Nanobody variants against LptC

The target is the lipopolysaccharide export system protein LptC from Candidatus Nitrosacidococcus.

Target sequence, possibly a single domain: MDNFISTEIDEQGLPHHTLSGPRMVHYSENDVIDVTTPYIVFYQKDISPKWSAISERGLTKGNSDRIFLIGKVVIHQLDENGIEMDDMTIFTRNVRIELEKKYAETSQPTTMLSPSGRTDSVGARLYFNEDRVELISQVKGDYVSTGKP

Starting nanobody, numbered sequentially along the chain: QVQLVESGGGLVQAGGSLRLSCAASRRTSSIKSMAWFRQAPGKEREFVAKILDIGDATTYGDSVKGRFTISRDKGKNTVYLQMDSLKPEDTAVYYCAAGLSRANYLPPKYFTYWGQGTQVTVSS

A model of the two together, with the target as the first chain:
């Protein structure tokens, strides 16, 4: 399937999340779904911002709530126009997404960029409904000076 | 502002090949995708190909799939369109475009920066 968009609707009939990409292949023998550069958007009803996640490859199974984002993973907050915000960005690898919960986790080295600076860790948990990121271990921060010309 | 400059257009016989280049005036992390569009006289701009900044993911229009290849250099400051097995129907002005989102958006309105275009003419 090429240039696909899959939209999941919540119990109130509003978008819960979307999954899109240039290509998806479903292997009926083992019920594996292989997605090229999956792009996931998590919606919030009354609160901006929304969140996006993209990876090099995605694997899931039919009717599974879980998708594995494989390789390089980039996660952004989105502005009101759906544009990825560079100053609210997480770089990592190999992320497990639980779609219904709007939750992500990884055990891999992670870099978080925020308006206050850069933070690195090993491992992260992301709670998209709460706009919350937990950095698990080896946490090191580097602040951006507000007086920079 | 990012300026996009296309090159490599020209006249070629049907069945031939051309390689288009698009150089951005500067590399910026805000650019998430690069694309080619084309416009023949009297027609609307048509999506040709797109490449993302992650995974080198590519998308092609149906009329060029299998014949055209989009790619980028290691610096990701230049994108290329290799056009093989050219047909007279491929005659158009080709435009380079850059987008600020990794979503799989194809219509021209989702692209922020545009080049001036380069003419490709394919003769019978």

All structures and binding changes here are computed predictions, not laboratory measurements.

Mutant 1. With Ser29→Phe and Gly55→Phe, predicted affinity is higher than for the starting nanobody. In CDR2, Gly55 only grazes the target's Glu56, whereas the phenyl ring lies against target Ile54, Ser55, Glu56 and Lys72. Position 29 in CDR1 stays at the edge of target Asp86, so the new packing at 55 is the likelier cause. The binder's Arg102 loses its salt bridge to target Glu84, but the mutant still becomes the reference.

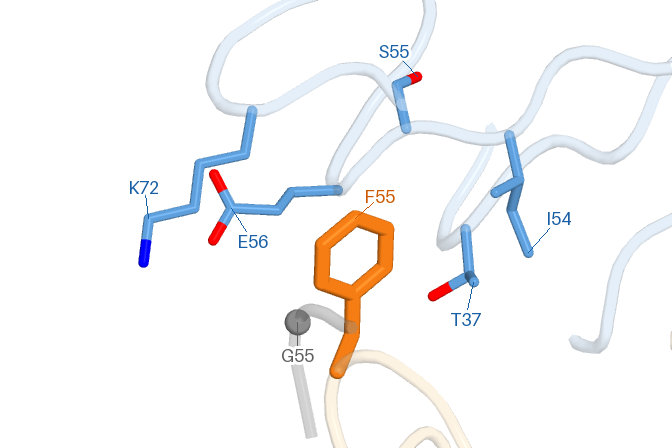
Gly55→Phe beside target Ile54, Ser55, Glu56 and Lys72, with the old residue gray, the new one orange and the target blue. In every panel, a dashed line is a polar contact in that particular model; the text goes by what most predictions agree on, which may be fewer bonds.

Mutant 2. Leu106→Tyr in CDR3 comes out behind the reference in the prediction. Tyrosine keeps leucine's contact with target Asn3 and adds a hydrogen bond to it, so the contacts do not explain the loss. Leu106 stays.

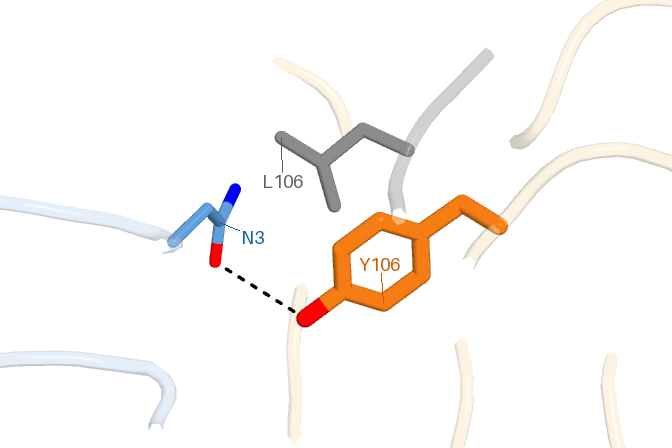
Leu106→Tyr next to target Asn3.

Mutant 3. Arg102→Tyr, Asn104→His and Tyr105→Phe, all in CDR3, raise computed binding. Arg102 touches target Tyr39 and hydrogen-bonds to His76; Tyr102 rests against both, plus target Ile54 and Glu84, and bonds to Glu84 through its backbone. His104 gives up asparagine's hydrogen bonds to target Asn3, Ser20 and Gly21, but spreads over Ser20, Gly21, Pro22, Thr37 and Tyr39 and bonds to the Thr37 backbone. Phe105 loosens the contact with target Ile5, and the binder's Ser101 gains a hydrogen bond to Glu84. Broader coverage by flat rings may explain the gain, and all three replacements enter the reference.

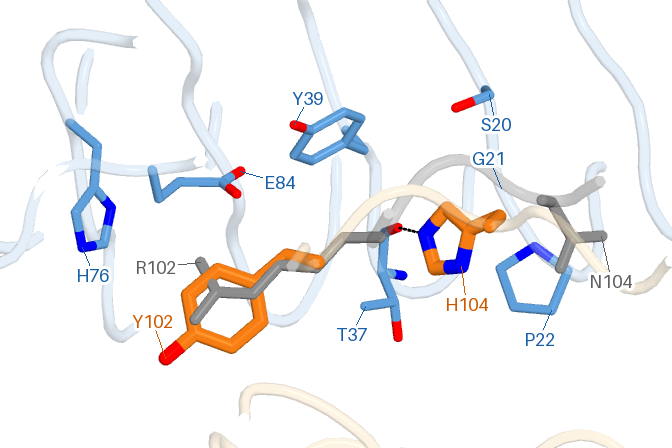
Asn104→His and Arg102→Tyr with target Ser20, Gly21, Pro22, Thr37, Tyr39, His76 and Glu84.

Mutant 4. Predicted affinity is lower with His104→Thr. Threonine just brushes target Ser20 and Gly21, losing the rest of histidine's packing and its bond to the Thr37 backbone. It is probably too short to span the patch, and His104 is kept.

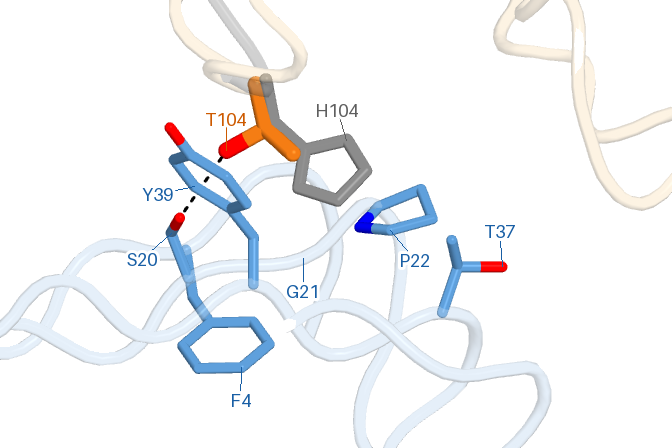
His104→Thr among target Ser20, Gly21, Pro22, Thr37 and Tyr39.

Mutant 5. Lys32→Val, Phe55→Val and Leu106→Phe together fall far behind in the prediction. The model cannot place this nanobody reliably, so its contacts are unknown. Valine can neither form Lys32's salt bridge to target Asp86 nor cover as much surface as Phe55, but no single replacement can be blamed. None is kept.

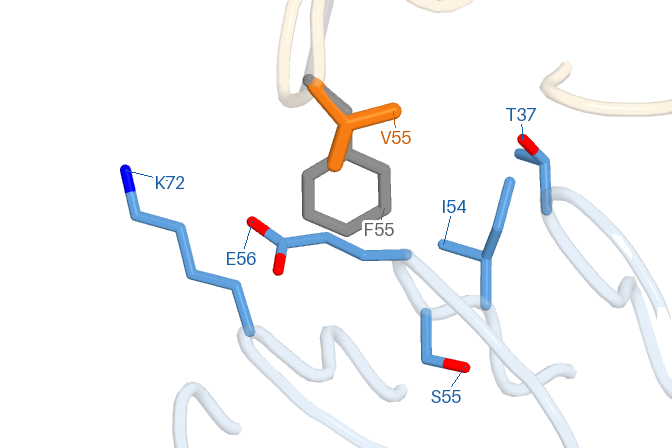
Phe55→Val with target Ile54, Ser55, Glu56 and Lys72.

Mutant 6. Computed binding drops sharply with Lys32→Arg, Tyr102→Met and Ala103→Leu. Arg32 retains the salt bridge to target Asp86 and also reaches Glu84, while Leu103 touches target Tyr39 as alanine does. Met102 loses the contact with target His76 and the backbone bond to Glu84, and the binder's Ser101 also lets go of Glu84. A flexible chain may be a poor substitute for the ring, though the other replacements could contribute. The reference stands.

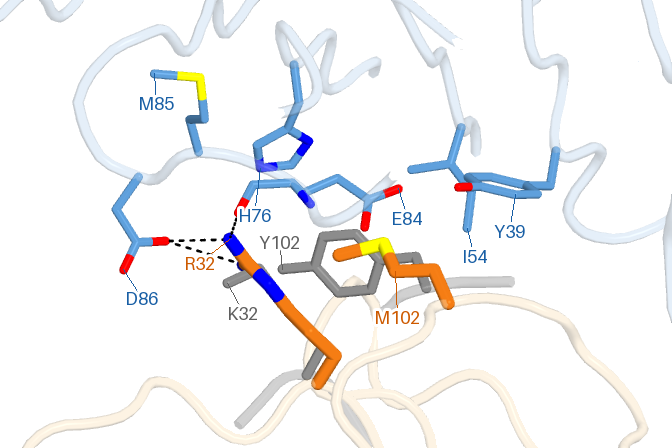
Tyr102→Met and Lys32→Arg near target Tyr39, Ile54, His76, Glu84 and Asp86.

Mutant 7. His104→Ser lowers predicted affinity and is dropped. Of the target patch that histidine covers, serine touches only Gly21. As with threonine, a small hydroxyl side chain seems unable to replace the ring's reach and its hydrogen bond.

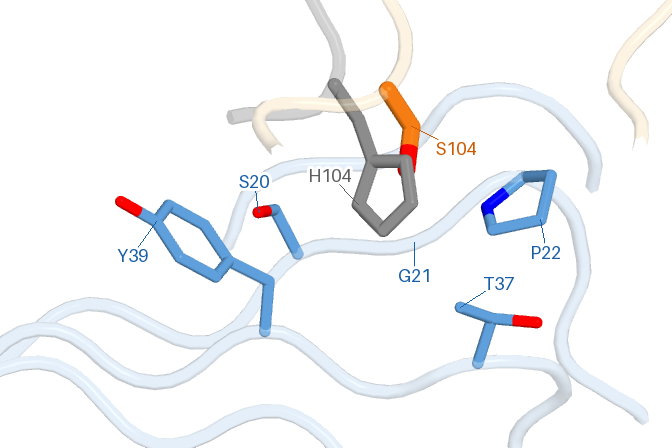
His104→Ser facing target Ser20, Gly21, Pro22, Thr37 and Tyr39.

Mutant 8. Phe29→Ser leaves computed binding about level. Serine hydrogen-bonds to target Asp86, which phenylalanine only skims, but an exposed bond competes with water and may add little. This reversal supports Phe55 as the main source of the gain in mutant 1. The reference retains Phe29.

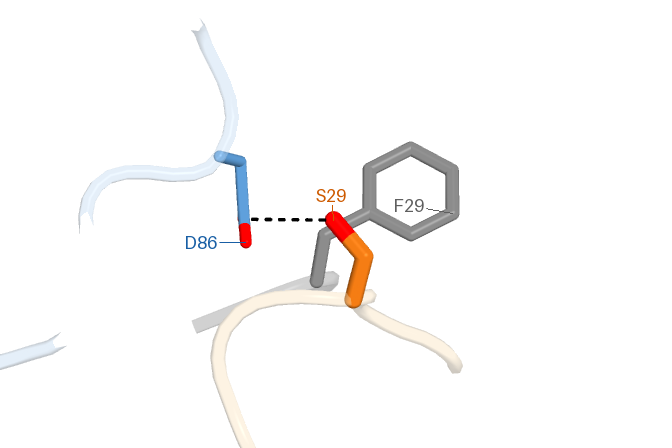
Phe29→Ser beside target Asp86.

Mutant 9. With Ser30→Ala, Lys32→Gln and Tyr102→Asn, predicted affinity is much lower. Ala30 loses a marginal contact with target Asp86, and neutral Gln32 loses the salt bridge to it. Asn102 holds on to target Tyr39 and Glu84 but no longer reaches Ile54 or His76. New hydrogen bonds from the binder's Tyr60 and Asp62 to target Asn3 apparently do not compensate, and the mutant is set aside.

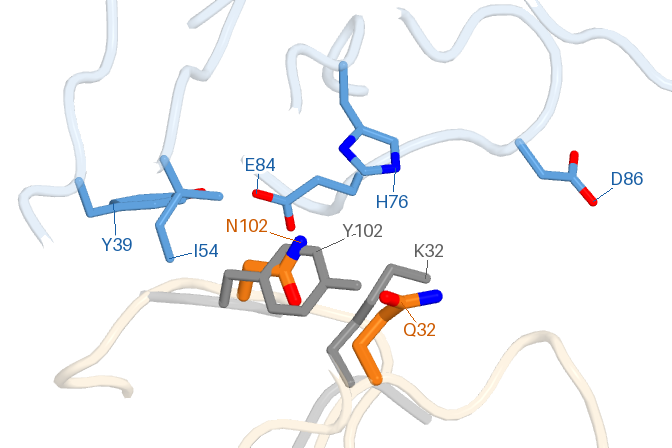
Tyr102→Asn and Lys32→Gln with target Tyr39, Ile54, His76, Glu84 and Asp86.

Mutant 10. Phe29→Leu, Leu52→Arg and Tyr102→Phe come out far behind in the prediction. Leu29 makes no lasting contact, and Phe102 keeps tyrosine's contacts except target Ile54. In CDR2, Arg52 hydrogen-bonds to target Thr37, which leucine scarcely meets, while the binder's His104 loses both its packing and its bond there. Arginine may be displacing histidine, although its effect is not isolated. Nothing carries forward.

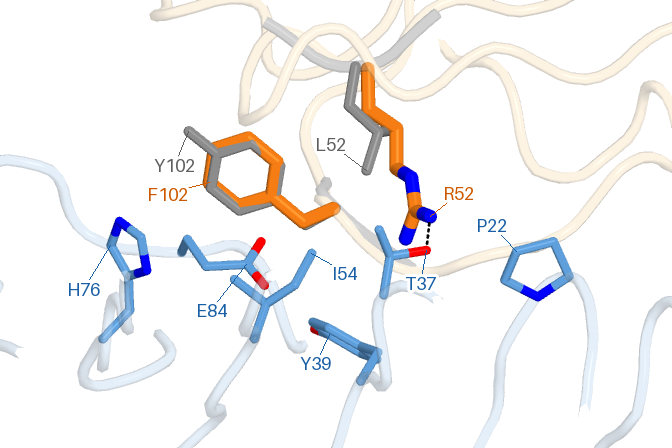
Tyr102→Phe and Leu52→Arg near target Thr37, Tyr39, Ile54, His76 and Glu84.

Mutant 11. Computed binding goes down with Phe29→Ser, Phe55→Ala and His104→Asn. Ser29 remains peripheral, Ala55 touches only target Glu56, and Asn104 makes glancing contacts around target Ser20 and Gly21. Since Phe29→Ser alone changes little, the lost rings at 55 and 104 are the probable cause. The reference is unchanged.

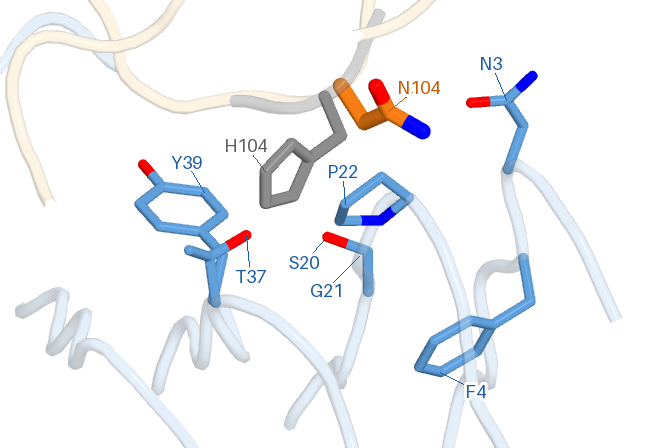
His104→Asn among target Asn3, Phe4, Ser20, Gly21, Pro22, Thr37 and Tyr39.

Mutant 12. Ser101→Thr in CDR3 makes no appreciable difference to predicted affinity. Both hydroxyls hydrogen-bond to target Glu84, and the extra methyl group finds no new partner. Ser101 stays.

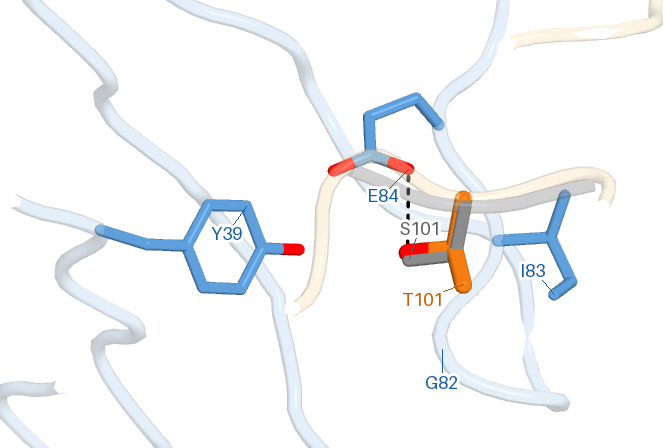
Ser101→Thr beside target Gly82, Ile83 and Glu84.

Mutant 13. Ser30→Tyr, Ile54→Thr and Ser101→Tyr send computed binding far down. The binder's positions 30 and 54 remain in only faint contact with target Asp86 and Val74, respectively. Tyr101 abandons the hydrogen bond to target Glu84, lying on Gly82 and Ile83 and bonding to the Asn81 backbone instead. That exchange is a plausible but unproven cause, and none of the replacements is adopted.

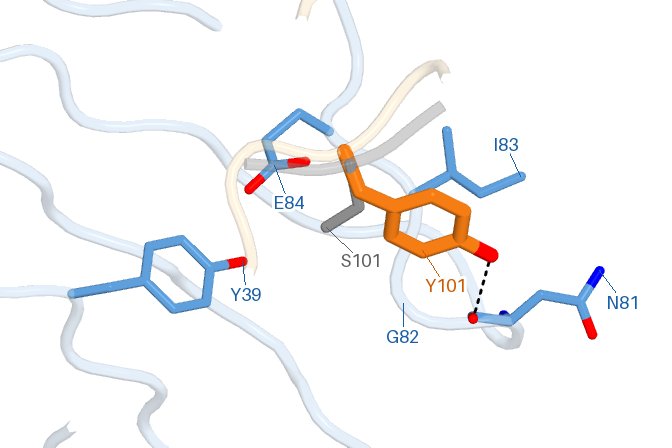
Ser101→Tyr along target Asn81, Gly82, Ile83 and Glu84.

Mutant 14. The combination of Ser30→Ala, Ser101→Asp and Tyr102→His comes out behind in the prediction. Position 30 stays marginal. Asp101 replaces a hydrogen bond to target Glu84 with a neighboring negative charge, which is likely unfavorable. His102 adds its own bond to Glu84 but loses target His76. The reference stands.

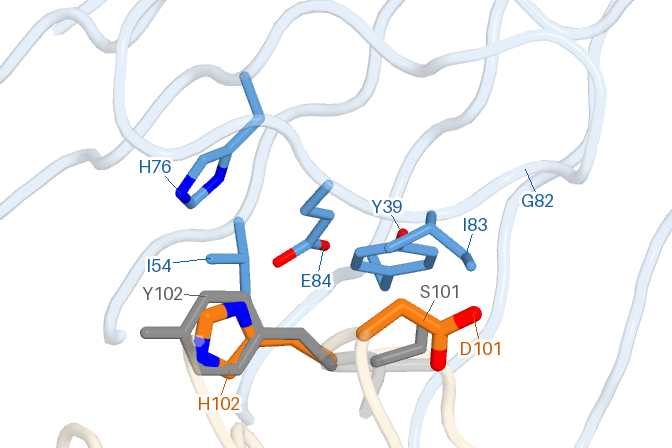
Tyr102→His and Ser101→Asp with target Tyr39, Ile54, His76 and Glu84.

Mutant 15. Predicted affinity is higher with the binder's Ile54→Tyr. Isoleucine hardly reaches target Val74, whereas tyrosine lies against Lys72, Val74 and Phe91 and forms a backbone hydrogen bond with Lys72. The binder's Phe29 now settles on target Asp86 and Phe91, and Phe55 reaches Val74, though Tyr102 loses its packing on Glu84. The larger ring appears to fill out a hydrophobic cluster on the target's strands. This mutant becomes the reference.

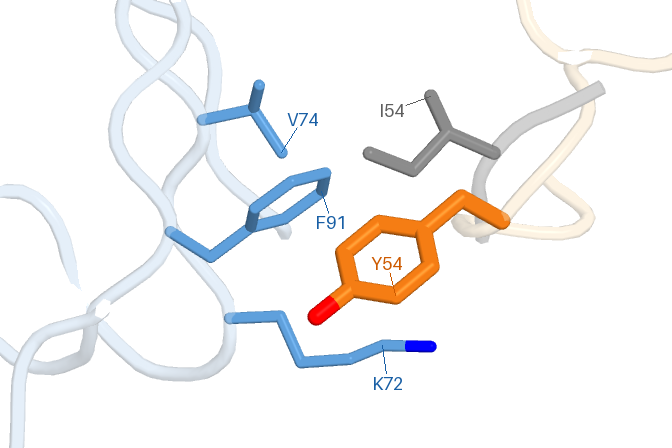
Ile54→Tyr against target Lys72, Val74 and Phe91.

Mutant 16. Ser101→His with Tyr102→Ser lowers computed binding. His101 touches target Glu84 without serine's hydrogen bond. Ser102 bonds to Glu84 and keeps target Tyr39, but loses Ile54 and His76. The binder's Tyr54 also leaves target Lys72 and bonds to His76, suggesting that the ring at 102 helps position it. Neither replacement is kept.

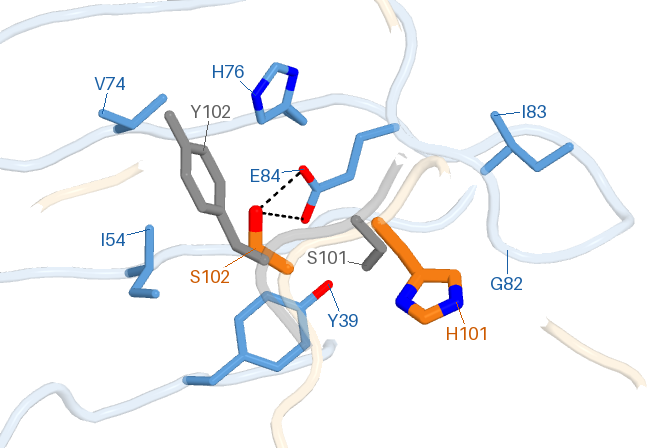
Tyr102→Ser and Ser101→His near target Tyr39, Ile54, His76 and Glu84.

Mutant 17. Lys32→Arg with Tyr54→Ala comes out behind in the prediction and is not kept. Arg32 again preserves the salt bridge to target Asp86 and adds contacts with Glu84. Ala54 touches only target Ile54, giving up Lys72, Val74 and Phe91, and the binder's Phe29 loses its hold on Asp86 and Phe91. Loss of the aromatic cluster is the likelier explanation, though arginine is never tested alone.

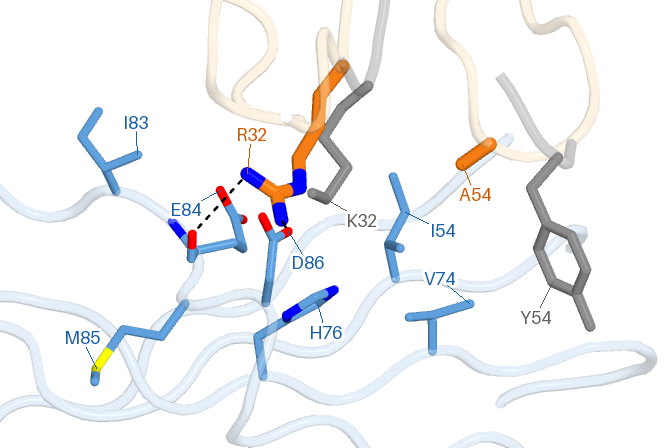
Lys32→Arg and Tyr54→Ala with target Ile54, Val74, His76, Glu84 and Asp86.

The best design overall is mutant 15, which carries Ser29→Phe, Ile54→Tyr, Gly55→Phe, Arg102→Tyr, Asn104→His and Tyr105→Phe. Its predicted affinity is far higher than the starting nanobody's, and its interface is modelled with confidence.

Final sequence: QVQLVESGGGLVQAGGSLRLSCAASRRTFSIKSMAWFRQAPGKEREFVAKILDYFDATTYGDSVKGRFTISRDKGKNTVYLQMDSLKPEDTAVYYCAAGLSYAHFLPPKYFTYWGQGTQVTVSS

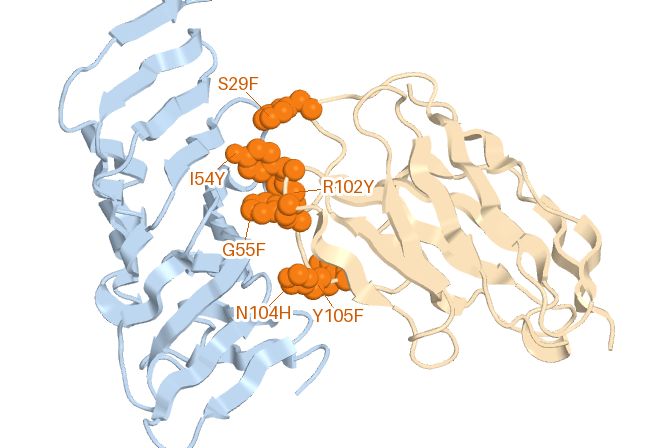
The final complex, with the target pale blue, the nanobody pale orange and side chains that differ from the start as orange spheres.

Against this target, the predictions favor flat rings laid across the strands. In CDR2, Tyr54 covers target Lys72, Val74 and Phe91, and Phe55 covers the adjoining Ile54 to Glu56 stretch. Phe29 joins them at Phe91, although it matters little before Tyr54 is present. In CDR3, His104 spans target Ser20 to Pro22 and bonds to the Thr37 backbone, while Tyr102 bridges Tyr39, Ile54 and His76. Single replacements support the choices at 54 and 104; the evidence for 55 and 102 comes from combinations.

Around the rings, the predictions favor complementing the target's acidic loops, with a positive charge at binder position 32 for Asp86 and serine or threonine at 101 for Glu84. Framework Lys65 also pairs with target Asp2, but is untested. They disfavor small residues at 104 and tyrosine at 106 and, less certainly, shrinking 54, 55 or 102, neutralizing 32, arginine at 52, and bulk or negative charge at 101. An added hydrogen bond alone does not reliably raise predicted affinity here.